# Side-chain choices in a minibinder against a pyridoxamine 5'-phosphate oxidase family protein

The target was a pyridoxamine 5'-phosphate oxidase family protein from Actinomycetes, or possibly one domain of it. Its site consisted of β-strands bearing both nonpolar and polar side chains, bordered by loops, some rich in proline.

Target sequence: MPPYDVAQSRRAGGRERVRARSDLSRLAEVSIKVDPDGLAAAVADFGSAHLLSTDGTQVRTVCADVSLTDGVFHAPRSKSTARNVGTNPTVTLLFPPTEHHGYSLIVDGTAQDTGEELLVTPTSAVLHRPAAHSDGPAPADGCSDDCRHL

Starting binder, 83 residues: MFDDDDFDIDFLLYLFRRYGADSSEELERRRRVLEKHKGSPAFRRLRVILRKAKKNYRNGNYDSDFIEIIISRSFRLVISALS

Here is the predicted structure of the unmutated complex.
């Protein structure tokens, strides 16, 4: 897998759908690639993440308070996730929005089980915010920093 | 979308494109893997992903946009393991 490329960064909040000018009274859908030097700042706006892994047939999701050090996420080790990573290192960290209509952060990467923790090396990161009418009603309990079980 | 337990390969490819940085080449590889497994026992296991996401949506745990993101990445992970 090629290294995460710093030279391809994009400005935050700069993309809007061309045909959505009549939707200016609504929040437009936004997708922003996050380069490595912007990742720490992006993560700081979010709470716990969902760490997704697979054994090839099922997807395991665990709540993870992660920290980012030198471009690598440090996540708590769970037996099920460590087992999955041992056979398929591809993982995703999903940071849910902290407010309705807010951004989600989607980090794809590869994980390594150290025996004490999981190290996730990002291969891509995207901030995504839906158009106001495309994400449905507010969640019943509202949005929060706390990871909700999937 | 979430009212249907069946899955449509075109819908999944739409989600991959919407929520990812995938190239056209990567999307085509994922189409081939999904087509290869259509109608197989592995295909039925992929439907578990949709059922879990539908349950989370019905329970009000997340908005529909985040549920679509979960579906997108769950399928992406399983496809990576099948490739």
């Amino acid at each position: 897998m090629p290294p995460y490329d710093v030279a391809q960064s994009r400005r935050a909040g700069g993309r809007e759908r061309v045909r959505a000018r009549s939707d200016l009274s609504r929040l437009a859908e936004v997708s922003i690639k996050v380069d490595p030097d912007g990742l720490a700042a992006a993560v700081a706006d979010f709470g716990s993440a969902h760490l997704l892994s697979t054994d090839g047939t099922q997807v395991r999701t665990v709540c993870a308070d992660v920290s980012l050090t030198d471009g690598v996420f440090h996540a708590p080790r769970s037996k099920s996730t460590a087992r999955n990573v041992g056979t398929n290192p591809t993982v995703t960290l999903l940071f849910p929005p902290t407010e309705h209509h807010g951004y989600s952060l989607i980090v794809d990467g590869t994980a390594q089980d150290t025996g004490e923790e999981l190290l996730v090396t990002p291969t891509s990161a995207v901030l995504h915010r839906p158009a106001a009418h495309s994400d449905g009603p507010a969640p019943a309990d509202g949005c929060s920093d706390d990871c909700r079980h999937l | 979308m979430f009212d249907d337990d069946d899955f449509d390969i075109d819908f999944l490819l739409y989600l991959f494109r919407r929520y990812g940085a995938d190239s056209s080449e990567e999307l085509e590889r994922r189409r081939r893997v999904l087509e290869k497994h259509k109608g197989s026992p592995a295909f039925r296991r992929l439907r578990v992903i949709l059922r879990k996401a539908k349950k989370n949506y019905r329970n009000g745990n997340y908005d529909s946009d985040f549920i679509e993101i979960i579906i997108s990445r769950s399928f992406r992970l399983v496809i990576s393991a099948l490739s």

All structures and outcomes described here came from computational prediction, and none was measured experimentally.

Initially, the binder's helix 4 lay across the strands, with helices 1 and 3 adding contacts nearby. Each design was made from, and compared with, the best design so far, called the parent. Residues below belong to the binder unless assigned to the target.

## Helix 4 and the loop leading into it

The first design combined Asn61Phe, Leu77Tyr and Ser80Gly, and was predicted to bind far more weakly. Leu77 had rested among target strand residues including Leu52 and Val91, while Ser80 had hydrogen-bonded to target Asn88. No reliable binding arrangement emerged, so contacts could not explain the loss. Crowding by tyrosine and loosening of the helix by glycine were both possibilities.

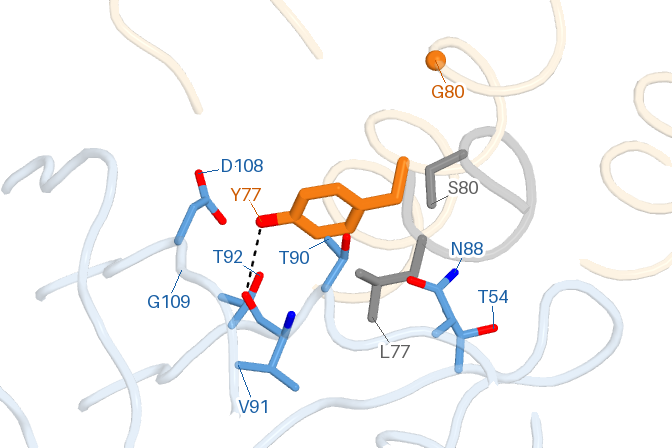
Leu77Tyr and Ser80Gly, with old side chains in gray, new ones in orange, and target residues including Thr54, Asn88 and Val91 in blue. Throughout, dashed lines are the polar contacts of just the one model drawn; the text counts only contacts that most of the models share.

Asn61Pro left predicted affinity about the same. Asparagine and proline each only grazed the target near its Pro139, suggesting that this loop position contributed little. The starting binder remained the parent.

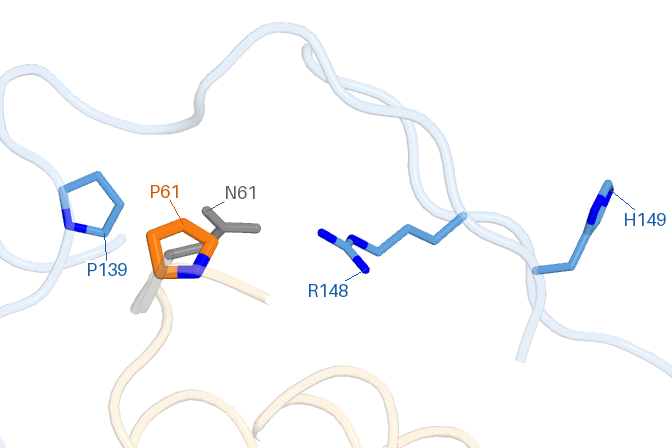
Asn61Pro with target Pro139, Arg148 and His149.

With Phe66Tyr, Ser74Leu and Ser80Gln together, predicted affinity rose. Tyr66 kept most of the old ring's contacts and added hydrogen bonds to target His50 and the backbone of target Leu94. Leu74 met target Leu52, a nonpolar match, where serine had touched target Val59. Gln80 preserved the hydrogen bond to target Asn88 and also reached target Thr90. The binder shifted as well, and no substitution could be credited separately. This design became the parent.

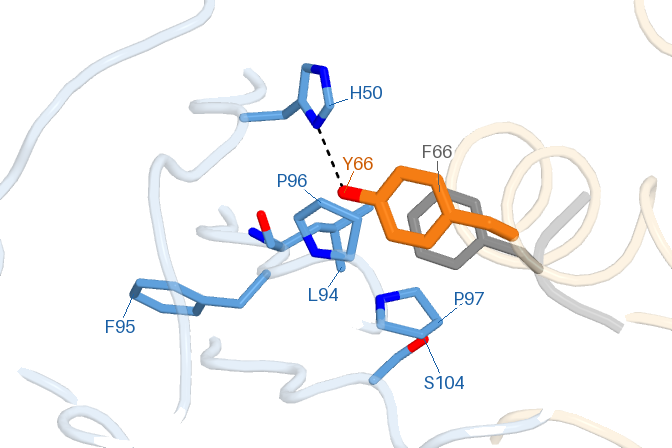
Phe66Tyr with target His50, Leu94, Phe95, Pro96 and Pro97.

Ile70Val came out ahead in the prediction. Valine, one carbon smaller, still touched target Leu94. Elsewhere, Arg45, Tyr62 and Arg73 gained contacts with target Leu150, Gly136 and Asp108, respectively, although Tyr57 left target His133. The smaller side chain may have let its neighbors settle closer. Val70 was carried forward with Tyr66, Leu74 and Gln80.

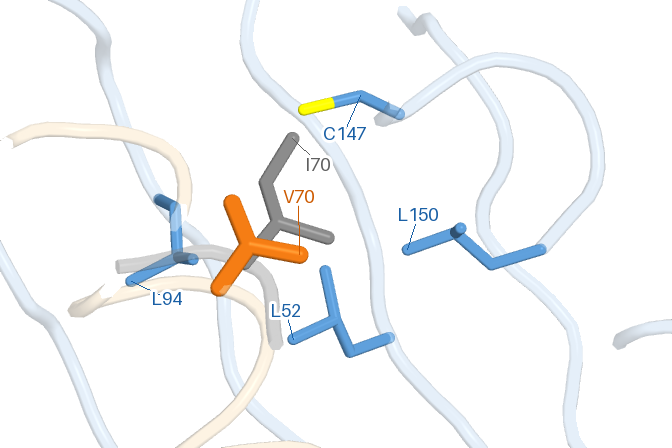
Ile70Val with target Leu52, Leu94, Cys147 and Leu150.

## Helices 1 and 3 and the rim of the site

Arg18Glu, in helix 1, lowered predicted affinity. Arginine had formed a salt bridge with target Glu29, whereas glutamate made only glancing contacts. Replacing an attractive charge pair with two acids probably accounted for the loss.

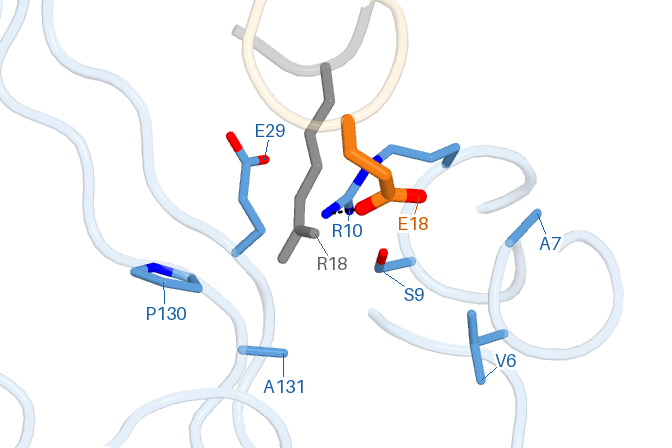
Arg18Glu with target Arg10, Glu29 and Pro130.

Arg45Gln, in helix 3, had a roughly neutral predicted effect. Arginine had hydrogen-bonded to the target backbone at His149 and Leu150; glutamine bonded instead to the backbone of target Val59 and lay against that residue. One attachment apparently compensated for the other, and the parent was kept.

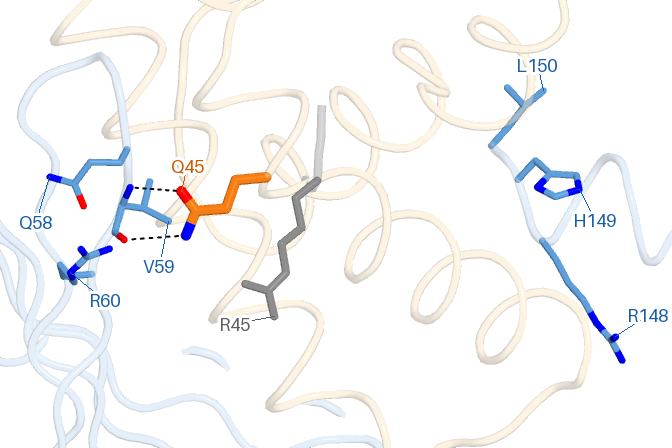
Arg45Gln with target Val59, His149 and Leu150.

Combining Leu13Val, Arg45Gln and Asn61Pro gave a design level with the parent in the prediction. Position 13 had no lasting target contact with either side chain. Gln45 again turned to target Val59, and Pro61 met target Arg148 as the binder shifted. These new contacts brought no evident net benefit.

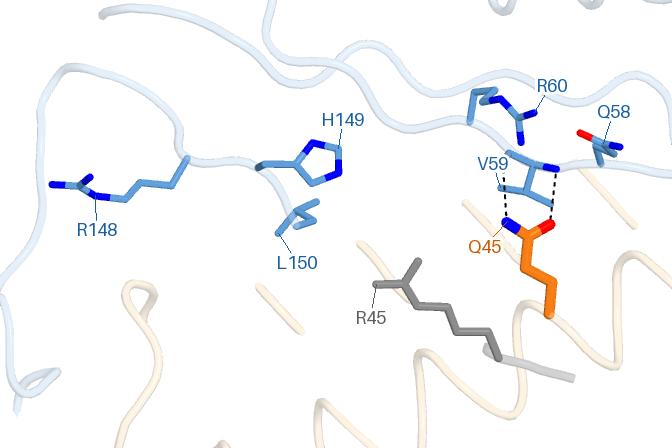
Arg45Gln in the combined design, with target Val59, Arg148 and Leu150.

Asp22Ala, Asp63Ser and Ser64Leu together made little difference to predicted affinity. Loop position 22 stayed out of steady contact. Near the start of helix 4, Ser63 only skimmed the target's loops, as aspartate had, and Leu64 just reached target Ser134 and Asp135. The added leucine seemed to find no nonpolar pocket to fill.

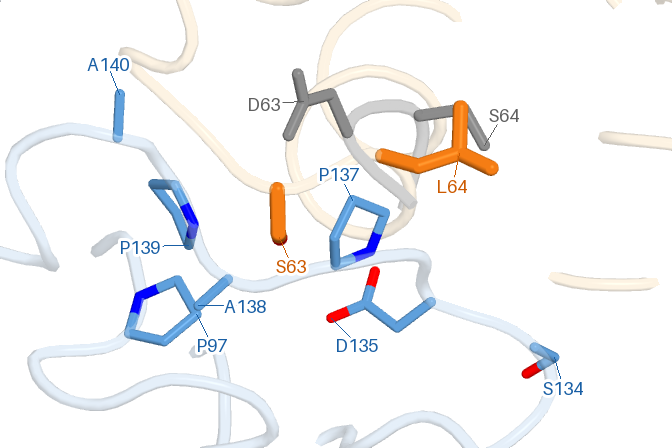
Asp63Ser and Ser64Leu with target Pro97, Ser134, Asp135 and Pro139.

For Arg18Tyr, Ile49Thr and Leu82Gln, the predicted effect was strongly negative. Tyr18 lay against target His133, giving up the salt bridge to target Glu29. The smaller, more polar Thr49 lost isoleucine's contact with target Leu150, while Gln82 gained a hydrogen bond to the backbone of target Gly56. Both losses could have mattered, but their shares could not be separated.

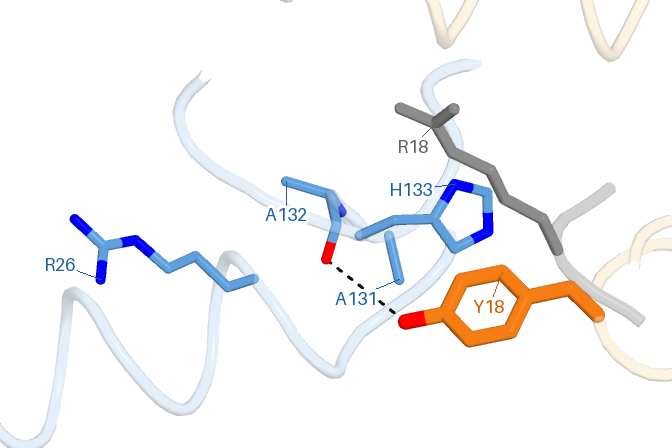
Arg18Tyr with target Arg26, Ala131 and His133, the old binder superimposed on the new pose.

The design carrying Ile9Pro, Arg18Glu and Ser23Thr came out behind in the prediction. Positions 9 and 23 made no persistent target contact before or after, and Glu18 made none in place of arginine's salt bridge. Proline might have disturbed helix 1, but Arg18Glu alone had already sufficed to lower predicted affinity.

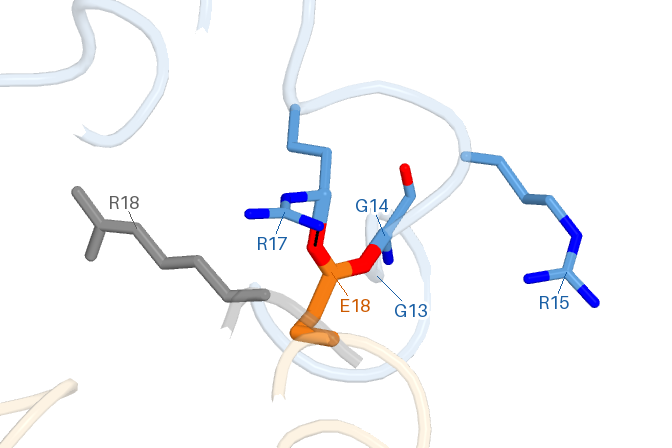
Arg18Glu with target Gly13, Gly14, Arg15 and Arg17, the old binder overlaid on the new pose.

## The face of helix 4 against the strands

When Tyr19Thr, Tyr62Asn and Leu77Tyr were introduced, predicted affinity fell sharply. The shorter side chains largely withdrew from the target, position 19 from its His128 and position 62 from loop residues including its His101 and Pro139. Tyr77 hydrogen-bonded to target Thr92 but lost leucine's contacts with target Thr90 and Val91. The Arg18 salt bridge also disappeared, leaving several possible causes.

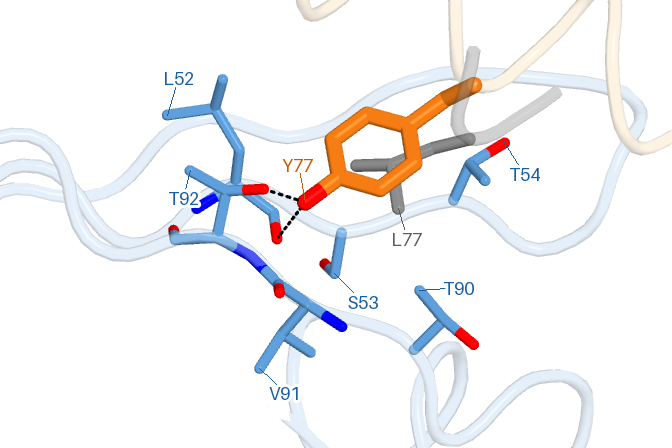
Leu77Tyr in the combined design, with target Leu52, Thr54, Thr90, Val91 and Thr92.

Leu77Tyr alone was predicted to bind much more weakly. Tyrosine again gained a hydrogen bond to target Thr92 while leaving target Thr90 and Val91, and the binder shifted, breaking the Arg18 salt bridge. The rigid ring probably fitted poorly where leucine had nestled. This substitution could therefore have accounted for much of the loss in both earlier designs containing it.

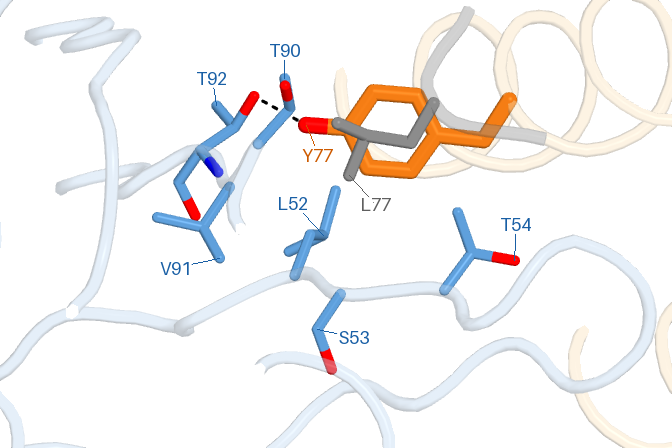
Leu77Tyr with target Leu52, Ser53, Thr54 and Thr92.

Tyr62Arg, Tyr66Leu and Arg73Asp put the next design far behind in the prediction. The binder adopted a different placement, with Arg62 out of steady contact and Leu66 beside target Glu99, away from the tyrosine's hydrogen-bonding partners. Asp73 bonded to target Ser104 but, being acidic, could not replace arginine's salt bridge to target Asp108. So broad a rearrangement could not be traced to one substitution.

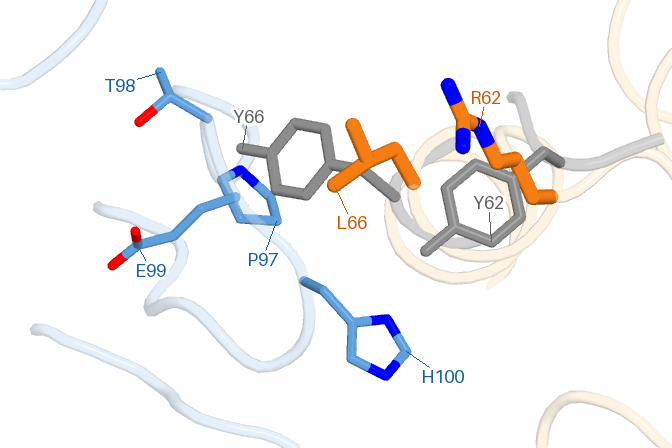
Tyr66Leu and Tyr62Arg with target Pro97, Thr98, Glu99 and His100, the old binder superimposed on the new pose.

Predicted affinity was lower with Arg76Phe. Like Arg73, Arg76 had formed a salt bridge with target Asp108, whereas phenylalanine found no stable partner. The position appeared to need charge more than hydrophobic bulk.

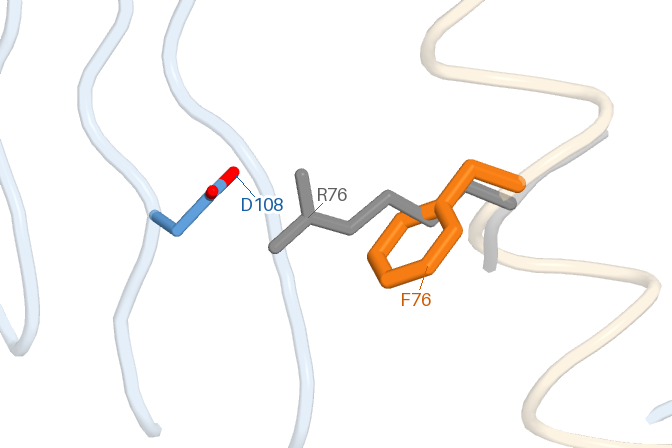
Arg76Phe with target Asp108.

Leu77Ser caused a large fall in predicted affinity. Serine merely brushed target Thr54, abandoning leucine's contacts with target Leu52, Thr90 and Val91, and Ile69 lost target Leu94 as the binder moved. Taken with the tyrosine result, this suggested that both size and nonpolar character mattered at position 77.

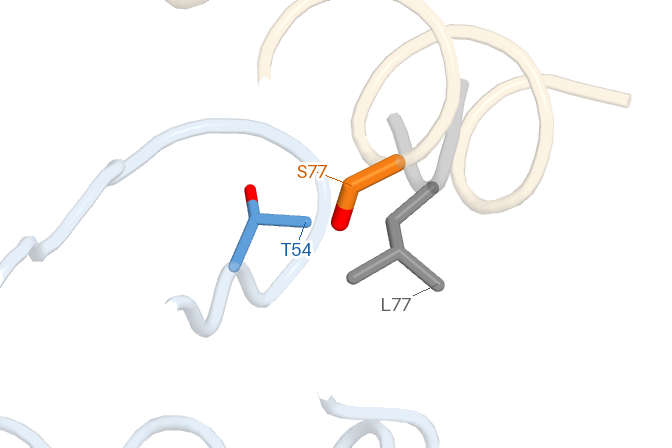
Leu77Ser with target Thr54, the old binder overlaid on the new pose.

Ile69Met was predicted to bind about as tightly as the parent. Methionine covered the same nonpolar target residues, Leu94 and Ile106. Arg18 lost its salt bridge but gained contacts with target His128, Pro130 and Ala131, which may have compensated. The substitution was not retained.

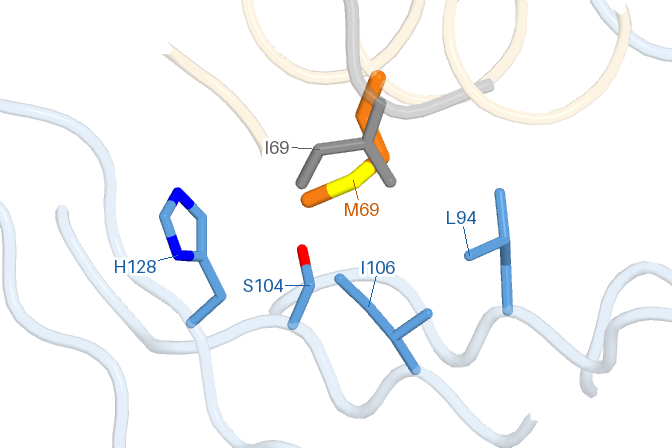
Ile69Met with target Leu94, Ser104, Ile106 and His128.

Together, Ile49Leu, Arg76Met and Ala81Thr had a negative predicted effect. Leu49 maintained contact with target Leu150. Thr81 reached further than alanine and hydrogen-bonded to target Asn88, but Gln80 lost its own bond to that residue. Met76 gave up the salt bridge to target Asp108, a likely cause given the result of Arg76Phe.

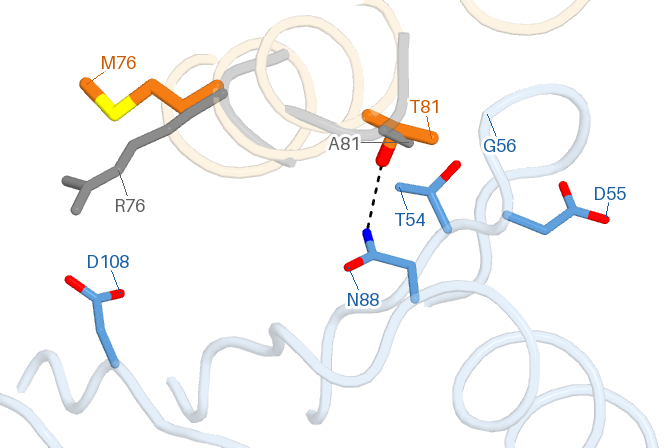
Ala81Thr and Arg76Met with target Gly56, Asn88 and Asp108.

With Arg76Tyr, Leu77Arg and Leu82Phe, predicted affinity was far lower. Tyr76 made no lasting contact, and position 82 remained at the fringe near target Gly56. Arg77 took over a salt bridge to target Asp108 but lost leucine's contact with target Leu52. Moving the charge along the helix apparently could not make up for disturbing the nonpolar fit.

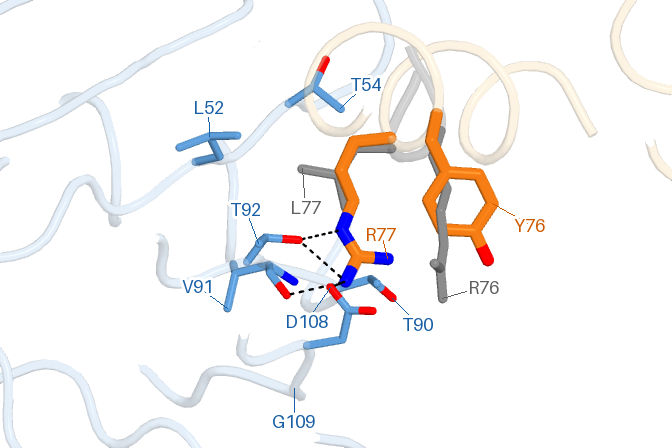
Leu77Arg and Arg76Tyr with target Leu52, Thr90, Thr92 and Asp108.

## The start of helix 4 and the target's loops

Tyr62Glu left predicted affinity essentially unchanged. Tyrosine had spread across target His101, His133, Gly136, Pro137 and Pro139, whereas glutamate touched the loops only lightly. Neighboring Asp63 gained a hydrogen bond to target His100. Either that bond offset the loss or the ring had contributed less than its broad contact suggested. The parent was kept.

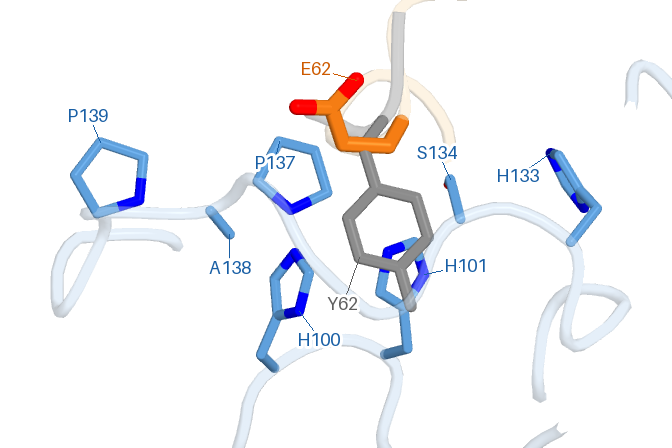
Tyr62Glu with target His100, His101, His133, Pro137 and Pro139.

## The interface as a whole

The best design overall carried Phe66Tyr, Ile70Val, Ser74Leu and Ser80Gln, all in helix 4. It was predicted to bind far more tightly than the starting binder, and its interface was modelled with confidence.

Final sequence: MFDDDDFDIDFLLYLFRRYGADSSEELERRRRVLEKHKGSPAFRRLRVILRKAKKNYRNGNYDSDYIEIVISRLFRLVIQALS

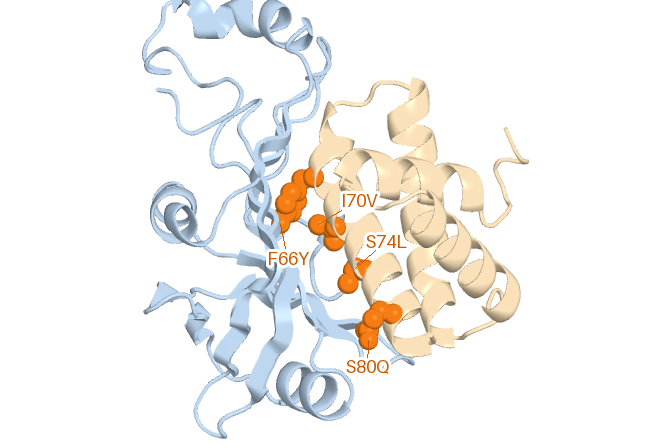
The final complex, with the target in pale blue, the binder in pale orange, and side chains differing from the start as orange spheres.

The predictions favored a binder that laid a well-fitted nonpolar face of helix 4 on the target's strands. Leucine at 77, against target Leu52, Thr90 and Val91, was the clearest preference. Beside target Leu94, valine was preferred to isoleucine at 70, while isoleucine or methionine served at 69. A hydrogen-bonding tyrosine at 66, leucine at 74 and glutamine at 80 were favored as a group.

Around this face, the predictions favored arginine opposite the target's acids: Arg18 at target Glu29 and Arg76 at target Asp108. Arg73 shared the latter partner but was never changed alone. Positions 45 and 61 to 64 accepted some alternatives without predicted gain. The changes to avoid were tyrosine, serine and probably arginine at 77, an acid at 18, and loss of the positive charge at 76. New hydrogen bonds at position 77 did not rescue predicted affinity once the leucine's fit was lost.